Q: The target is Prohead serine protease domain-containing protein: MERQYLQNDIEIRELENGSYQLEILVNDYRDSKILTGKNGKFIENVPLETWKRAIDENNNIELFIDHLPYVNIAENMELQVREDGVYAIATLSDKAKKLYESIKAYGSKGISFGFRCLNDTWNGIKRTVNEMELFEISILMNKEPAYNGGYAECRNIEVPYNKIDIMKKKLELEKIK

The starting minibinder is: MKSFLANLTKENYEELVDKLYYYKERGKEEEFKKEMKKKYNLTEEEFNRLESVLDFIYDFLKD

Predicted starting complex, target first:
């Protein structure tokens, strides 16, 4: 598996008030490994300026697990564009205690992000994402990382459930009670 | 080798949350663990990773 560069992507803190905080390296601005998309192999880069614009333009970026659109697991999250990478500082909801312990014990399988590519440039197999709409950051706990890349892979963005979909799922669960 | 986890889908997670809910509401969490580990040949770590995500989803949807 080509995830070695994502090891130790999550730093864990326990705050004085008992809340759990994660510091997540989302992207280090380096080229991806060779990815396989629907249209063949490619290499992808999302440069610092693309991240900065996307983050400045969207205040509602959510933190999911395994790209599951049910819930934002963070009570609050700040995305920081630093010289060495994009970092997410997330304080977890109180419902995430067992999940936090699992991350602490086993780590993640990787970090992923969900986006819509608005503008890219191709040079052979190398893709540079010049503009994007960023929707979510995911911690991959069980699912193997999807290869990010290609136009088809960029459209693999999961949109958060709206309130109606959440209500429907809650009603379905009541029937199982 | 571990094809179930490598091929997890959103639908798989939804089905597993439903099953976890069924077992938890009846006090049969240990049976859930045994069934999952046997059916999918999961290690303790693999089950704990999976259950931690399912528990979070369950707690969110229950509220």

A: All structures and binding effects discussed here are computed predictions, not measurements.

Q: What does the binder's first trial, p.Tyr21Arg/p.Asp59Trp, give?

A: A predicted gain, so it becomes the working design. Binder Trp59 lies against target Lys95, which aspartate only grazed, while Arg21 gives up tyrosine's contacts with target Leu173, Ile176 and Lys177. A broad ring may suit lysine's hydrocarbon stem, but neither mutation is tested alone.

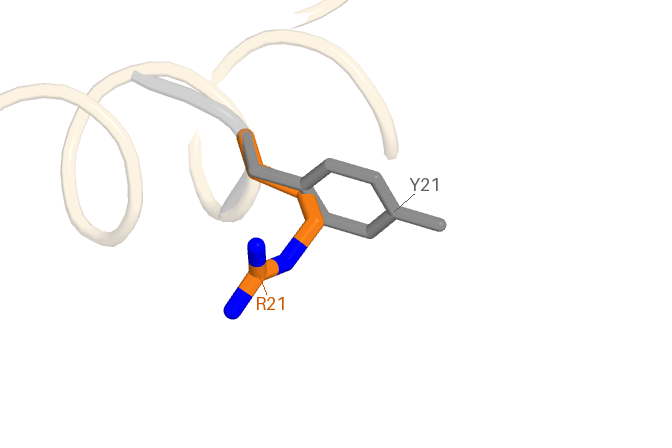
The binder's p.Tyr21Arg, old side chain gray and new orange; target residues, blue in close-ups, are too distant to appear here. In every panel, a dashed line is a polar contact in that particular model; the discussion ignores those that don't recur across predictions.

Q: What about p.Ser52Gln/p.Phe60Val?

A: This is a predicted loss, and the pair is dropped. Binder Ser52 touches target Lys98 and Leu99 and hydrogen-bonds to Ser102; glutamine merely rests against Ser102. Binder Val60 still meets target Val71, though it has less surface to offer than phenylalanine.

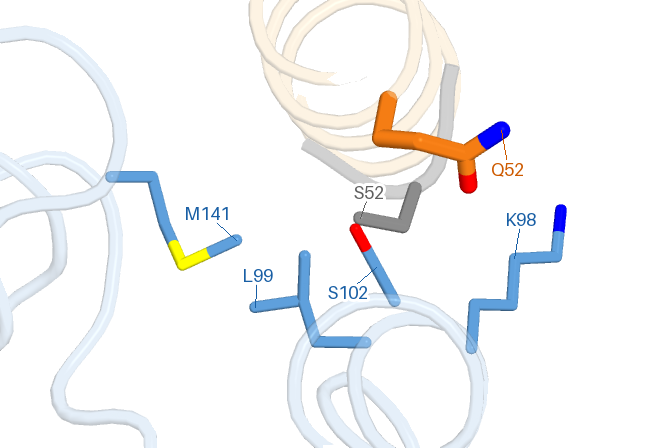
Binder p.Ser52Gln beside target Lys98, Leu99, Ser102 and Met141.

Q: How does p.Glu45Asp/p.Val53Glu fare?

A: It is discarded with a large predicted loss, and its placement on the target is uncertain. In the working design, Glu45 touches target Tyr106, and Val53 sits against target Ile65 and Met141. A charge on that nonpolar patch is plausibly costly, though shortening Glu45 may also matter.

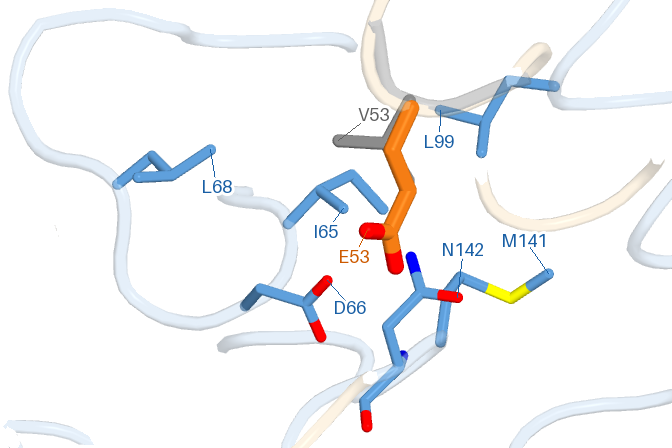
Binder p.Val53Glu overlaid on the earlier pose, near target Ile65, Leu99 and Met141.

Q: And p.Ala6Glu/p.Leu8Phe?

A: Predicted binding is essentially unchanged, so neither is kept. Binder position 6 goes from touching target Glu144 to hydrogen-bonding with Lys143 and the Glu144 backbone. Binder Leu8 only brushes target Asn142 and Lys143, and phenylalanine finds no lasting partner.

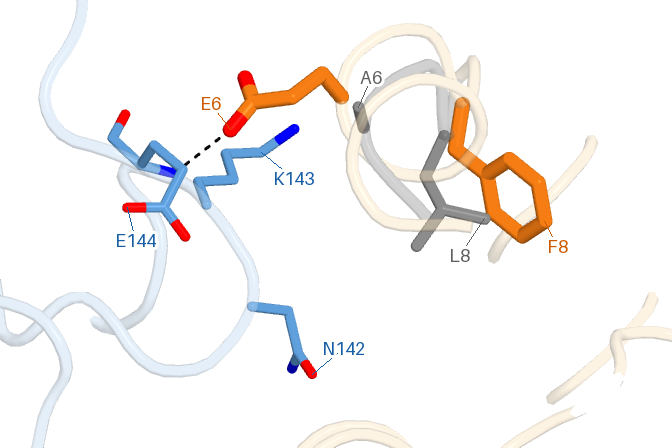
Binder p.Ala6Glu/p.Leu8Phe with target Asn142, Lys143 and Glu144.

Q: What comes of p.Leu8Val/p.Lys10Gln?

A: A predicted loss, leaving the working design in place. Binder Lys10 rests on target Tyr70, whereas glutamine only skims that loop, and binder Val8 remains peripheral. The binder also shifts, losing contacts from its Glu45 and Asn48 to target Tyr106, which may contribute.

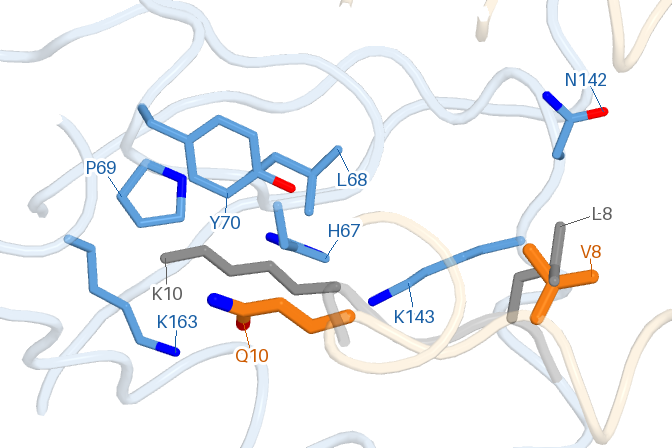
Binder p.Leu8Val/p.Lys10Gln near target His67 through Tyr70, Asn142 and Lys143.

Q: What happens with p.Glu51Val/p.Phe60Tyr?

A: The pair brings a predicted loss and is set aside. Binder Tyr60 keeps target Val71, adding Tyr70 and a backbone hydrogen bond to Lys95. However, valine cannot replace the salt bridge from binder Glu51 to target Lys98, which may outweigh those additions.

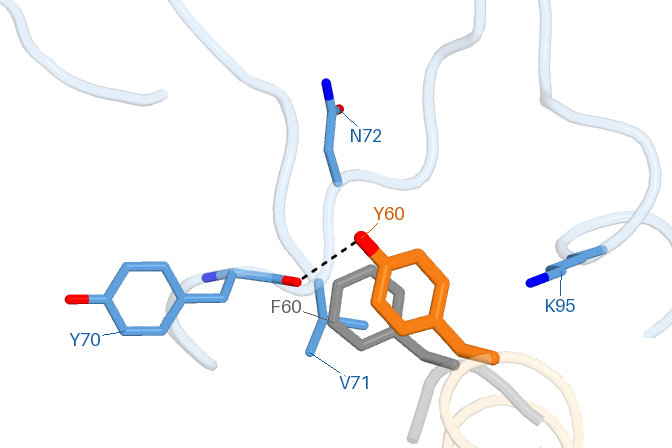
Binder p.Phe60Tyr among target Tyr70, Val71, Asn72 and Lys95.

Q: How about p.Tyr13Val/p.Arg49Gly?

A: A large predicted loss rules it out, and no reliable complex emerges. Binder Arg49 hydrogen-bonds to the target backbone at Tyr106, Gly107 and Met141, while binder Tyr13 engages target Asp66 and Leu68. Glycine removes arginine's side-chain donors and may loosen the helix; valine lacks tyrosine's reach.

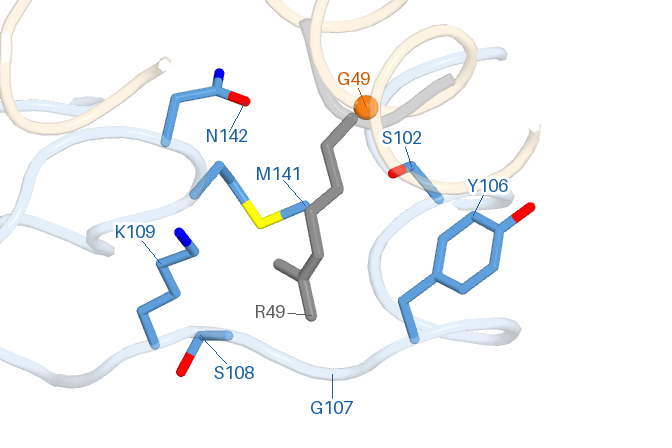
Binder p.Arg49Gly overlaid on the earlier pose, near target Tyr106, Gly107 and Met141.

Q: What does p.Ser52Val/p.Phe56Trp do?

A: It gives a large predicted loss and is dropped. Binder Trp56 retains phenylalanine's contacts with target Val71, Ile73, Lys95 and Ala96 and adds Leu99. But binder Val52 loses serine's hydrogen bond to target Ser102, and binder Glu51 and Asp55 release target Lys98. The added bulk may keep the helix from seating properly.

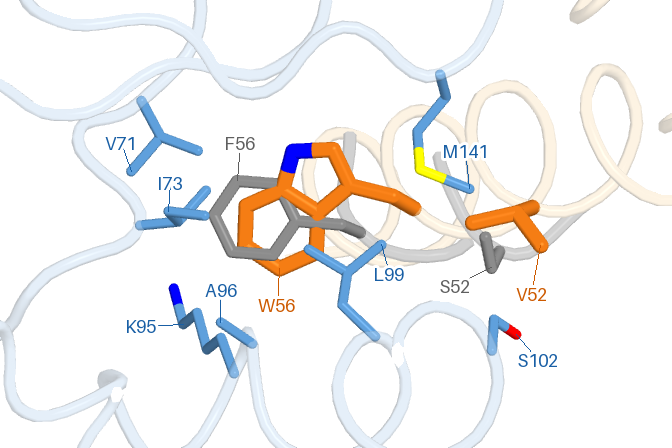
Binder p.Ser52Val/p.Phe56Trp facing target Val71, Ile73, Ala96, Leu99 and Ser102.

Q: And p.Glu11Phe/p.Glu45Asp?

A: The predicted loss is large, with no trustworthy placement, so neither stays. Binder Glu11 has no stable target partner, while Glu45 lies against target Tyr106. Both trials containing p.Glu45Asp fare badly, casting suspicion on the shorter, less helix-friendly aspartate without isolating it.

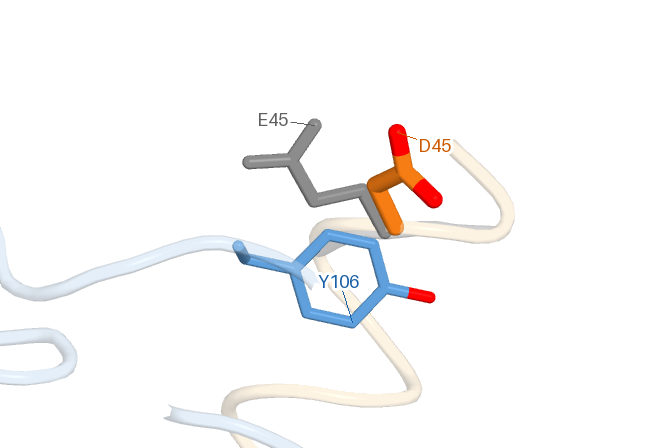
Binder p.Glu45Asp overlaid on the earlier pose, beside target Tyr106.

Q: Where does p.Lys10Glu/p.Phe56Val lead?

A: To a predicted gain and a new working design. Binder Glu10 keeps target Tyr70, adds a backbone hydrogen bond to it and touches Pro69. Binder Val56 keeps target Ala96 but trades Val71, Ile73 and Lys95 for Ile65 and Leu99. A compact nonpolar group may fit better there, although either mutation could be responsible.

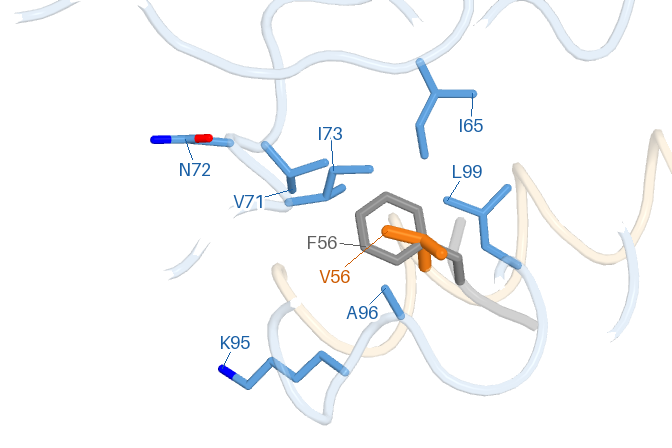
Binder p.Phe56Val among target Ile65, Val71, Ile73, Ala96 and Leu99.

Q: What about p.Glu45Trp/p.Phe60Asp?

A: That pair is rejected with a large predicted loss. Binder Trp45 touches target Tyr106, as glutamate does. Binder Asp60 forms a salt bridge with target Lys95 but gives up phenylalanine's packing against Val71, Ser93 and Lys95, probably a poor exchange.

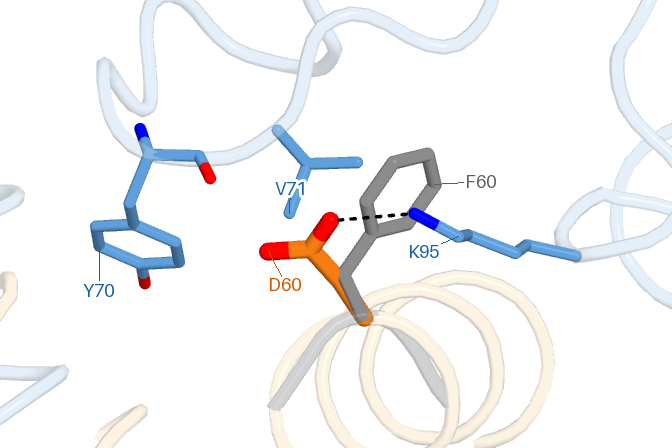
Binder p.Phe60Asp with target Tyr70, Val71 and Lys95.

Q: How does p.Tyr13Leu/p.Trp59Glu compare?

A: The prediction is about level, so the working design stands. Binder Leu13 keeps target Leu68 and exchanges a hydrogen bond to Asn142 for contact with Tyr70. Binder Glu59, like tryptophan, lies against target Lys95. Both positions seem tolerant, unless opposing effects cancel.

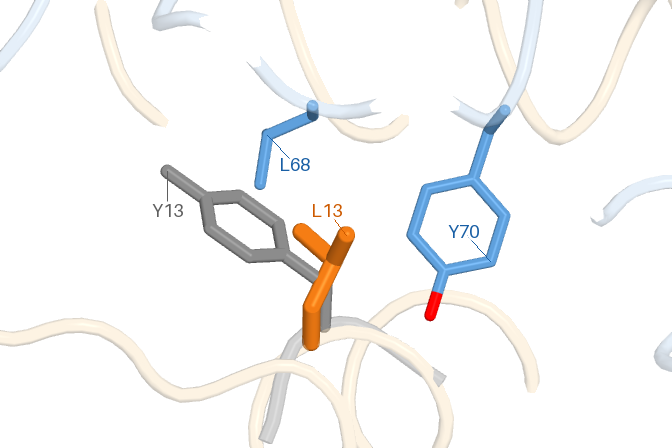
Binder p.Tyr13Leu beside target Leu68 and Tyr70.

Q: What is the effect of p.Asn48Asp/p.Asp55Val?

A: A predicted loss, so both are left behind. Binder Asp48 preserves asparagine's contacts with target Ser102 and Tyr106 and adds a salt bridge to Lys98, which binder position 55 still touches. Binder Glu10 loses its backbone bond to target Tyr70, but the local contacts do not explain the result.

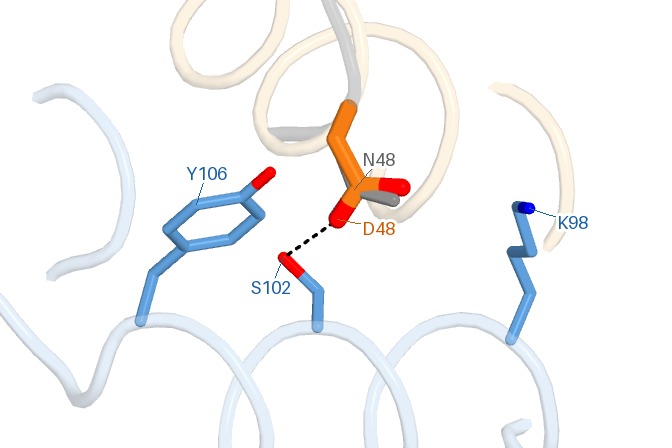
Binder p.Asn48Asp with target Lys98, Ser102 and Tyr106.

Q: And p.Tyr13Trp/p.Arg49Leu?

A: This is discarded as a large predicted loss, with no dependable binding arrangement. Leucine suits helices but cannot reproduce binder Arg49's hydrogen bonds to the target backbone, suggesting that those bonds matter. Tryptophan could also crowd binder Tyr13's place by target Leu68 and Asn142.

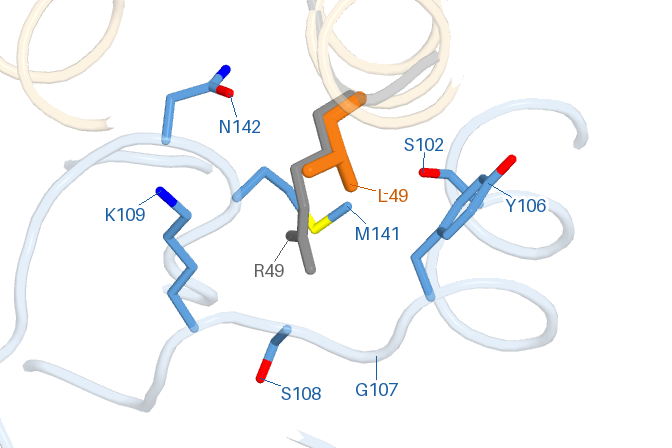
Binder p.Arg49Leu overlaid on the earlier pose, near target Tyr106, Gly107, Lys109 and Met141.

Q: What comes of p.Leu5Ile/p.Glu14Met?

A: No appreciable predicted change, and neither is adopted. Binder position 5 still touches target Asn142. Binder Met14 stays against target Tyr70 without glutamate's hydrogen bond, so that bond appears dispensable here.

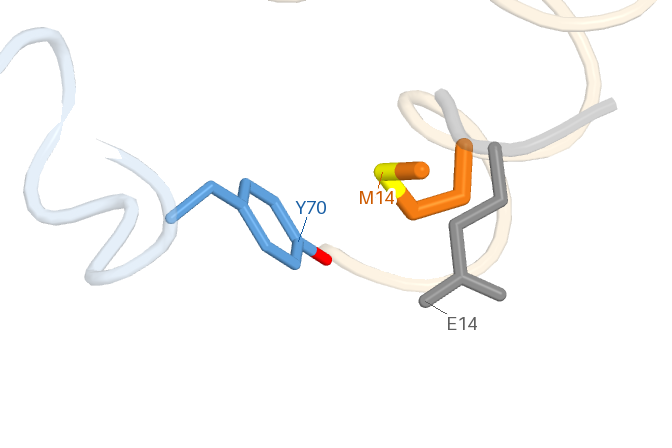
Binder p.Glu14Met next to target Tyr70.

Q: How does p.Asp18Phe/p.Arg21Tyr fare?

A: It yields a predicted gain and becomes the working design. Neither old residue holds the target steadily. Now binder Phe18 meets target Met167, Lys170 and Leu171, and the binder's restored Tyr21 also reaches Leu171. Binder Val17 and Ile57 join in at target Met167, and binder Phe60 reaches target Ile164, suggesting a broader hydrophobic interface along this target helix.

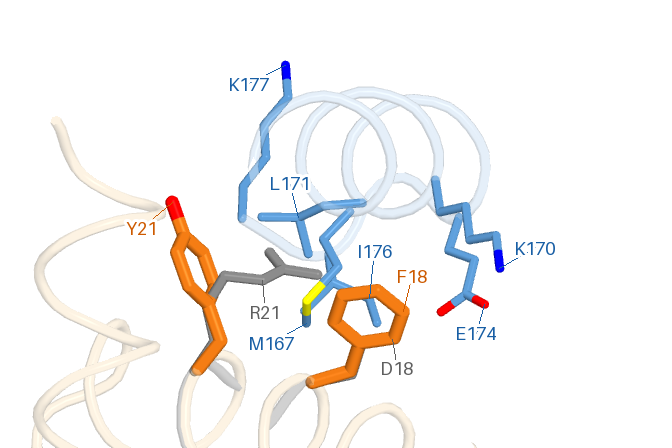
Binder p.Asp18Phe/p.Arg21Tyr facing target Met167, Lys170, Leu171 and Glu174.

Q: What happens with p.Glu10Lys/p.Trp59Asp?

A: These reversions cause a large predicted loss and are not kept. Binder Glu10 by now forms a salt bridge with target Lys163; lysine pairs with target Glu158 instead. Binder position 59 still touches target Lys95. Meanwhile, binder Val17 and Phe18 lose target Met167, and binder Glu14 loses its bridge to target Lys170, so disturbed contact with that helix is a plausible cause.

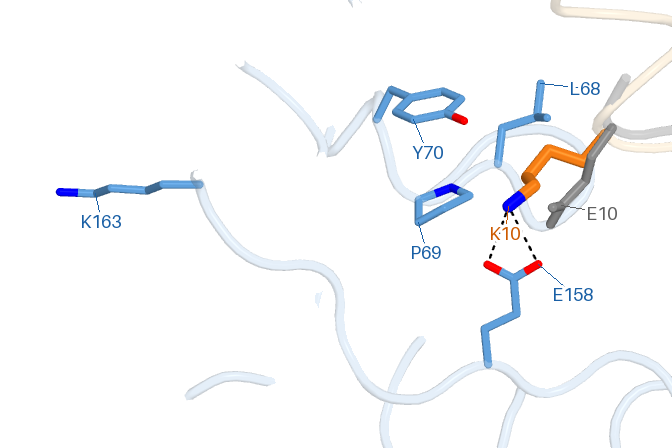
Binder p.Glu10Lys near target Pro69, Tyr70, Glu158 and Lys163.

Q: What about p.Glu25Ser/p.Phe60Lys?

A: The result is a predicted loss, so the working design remains. Binder position 25 has no lasting target contact either way. Binder Lys60 keeps target Val71 and Ile164 but loses Ser93 and Lys95, perhaps because a flexible, positive side chain is a poor substitute for a ring near another lysine.

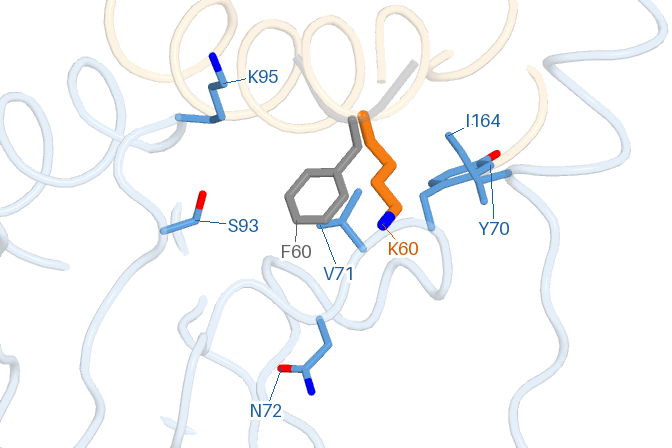
Binder p.Phe60Lys among target Val71, Ser93, Lys95 and Ile164.

Q: Which design is best overall?

A: The one carrying p.Lys10Glu/p.Asp18Phe/p.Phe56Val/p.Asp59Trp, with position 21 back at tyrosine. It shows a large predicted gain over the start and a confidently modelled interface.

Its sequence is: MKSFLANLTEENYEELVFKLYYYKERGKEEEFKKEMKKKYNLTEEEFNRLESVLDVIYWFLKD

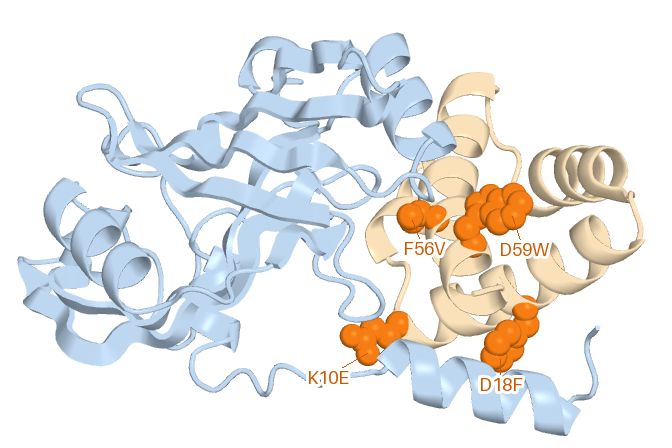
The whole final complex, target pale blue and binder pale orange, with side chains that differ from the start as orange spheres.

Q: What does this target want from a binder?

A: Paired mutations make each preference an inference, but the predictions favor two binder helices presenting nonpolar surfaces edged with polar partners. On one, they favor aromatic Phe18 and Tyr21 against the target helix bearing Met167 and Leu171, and acidic Glu10 near target Lys163. Binder position 13 appears to accept tyrosine or leucine against target Leu68.

On the other, they favor Arg49 bonding to the target backbone, Glu51 pairing with target Lys98, and a small Ser52. Compact, nonpolar binder Val53 and Val56 suit the patch around target Ile65, while binder Phe60 spans target Val71, Lys95 and Ile164. The need for tryptophan at binder position 59 is less clear.

The predictions argue against replacing binder Arg49, shortening Glu45 to aspartate, adding bulk at positions 52 and 56, or placing a charge at positions 53 or 60.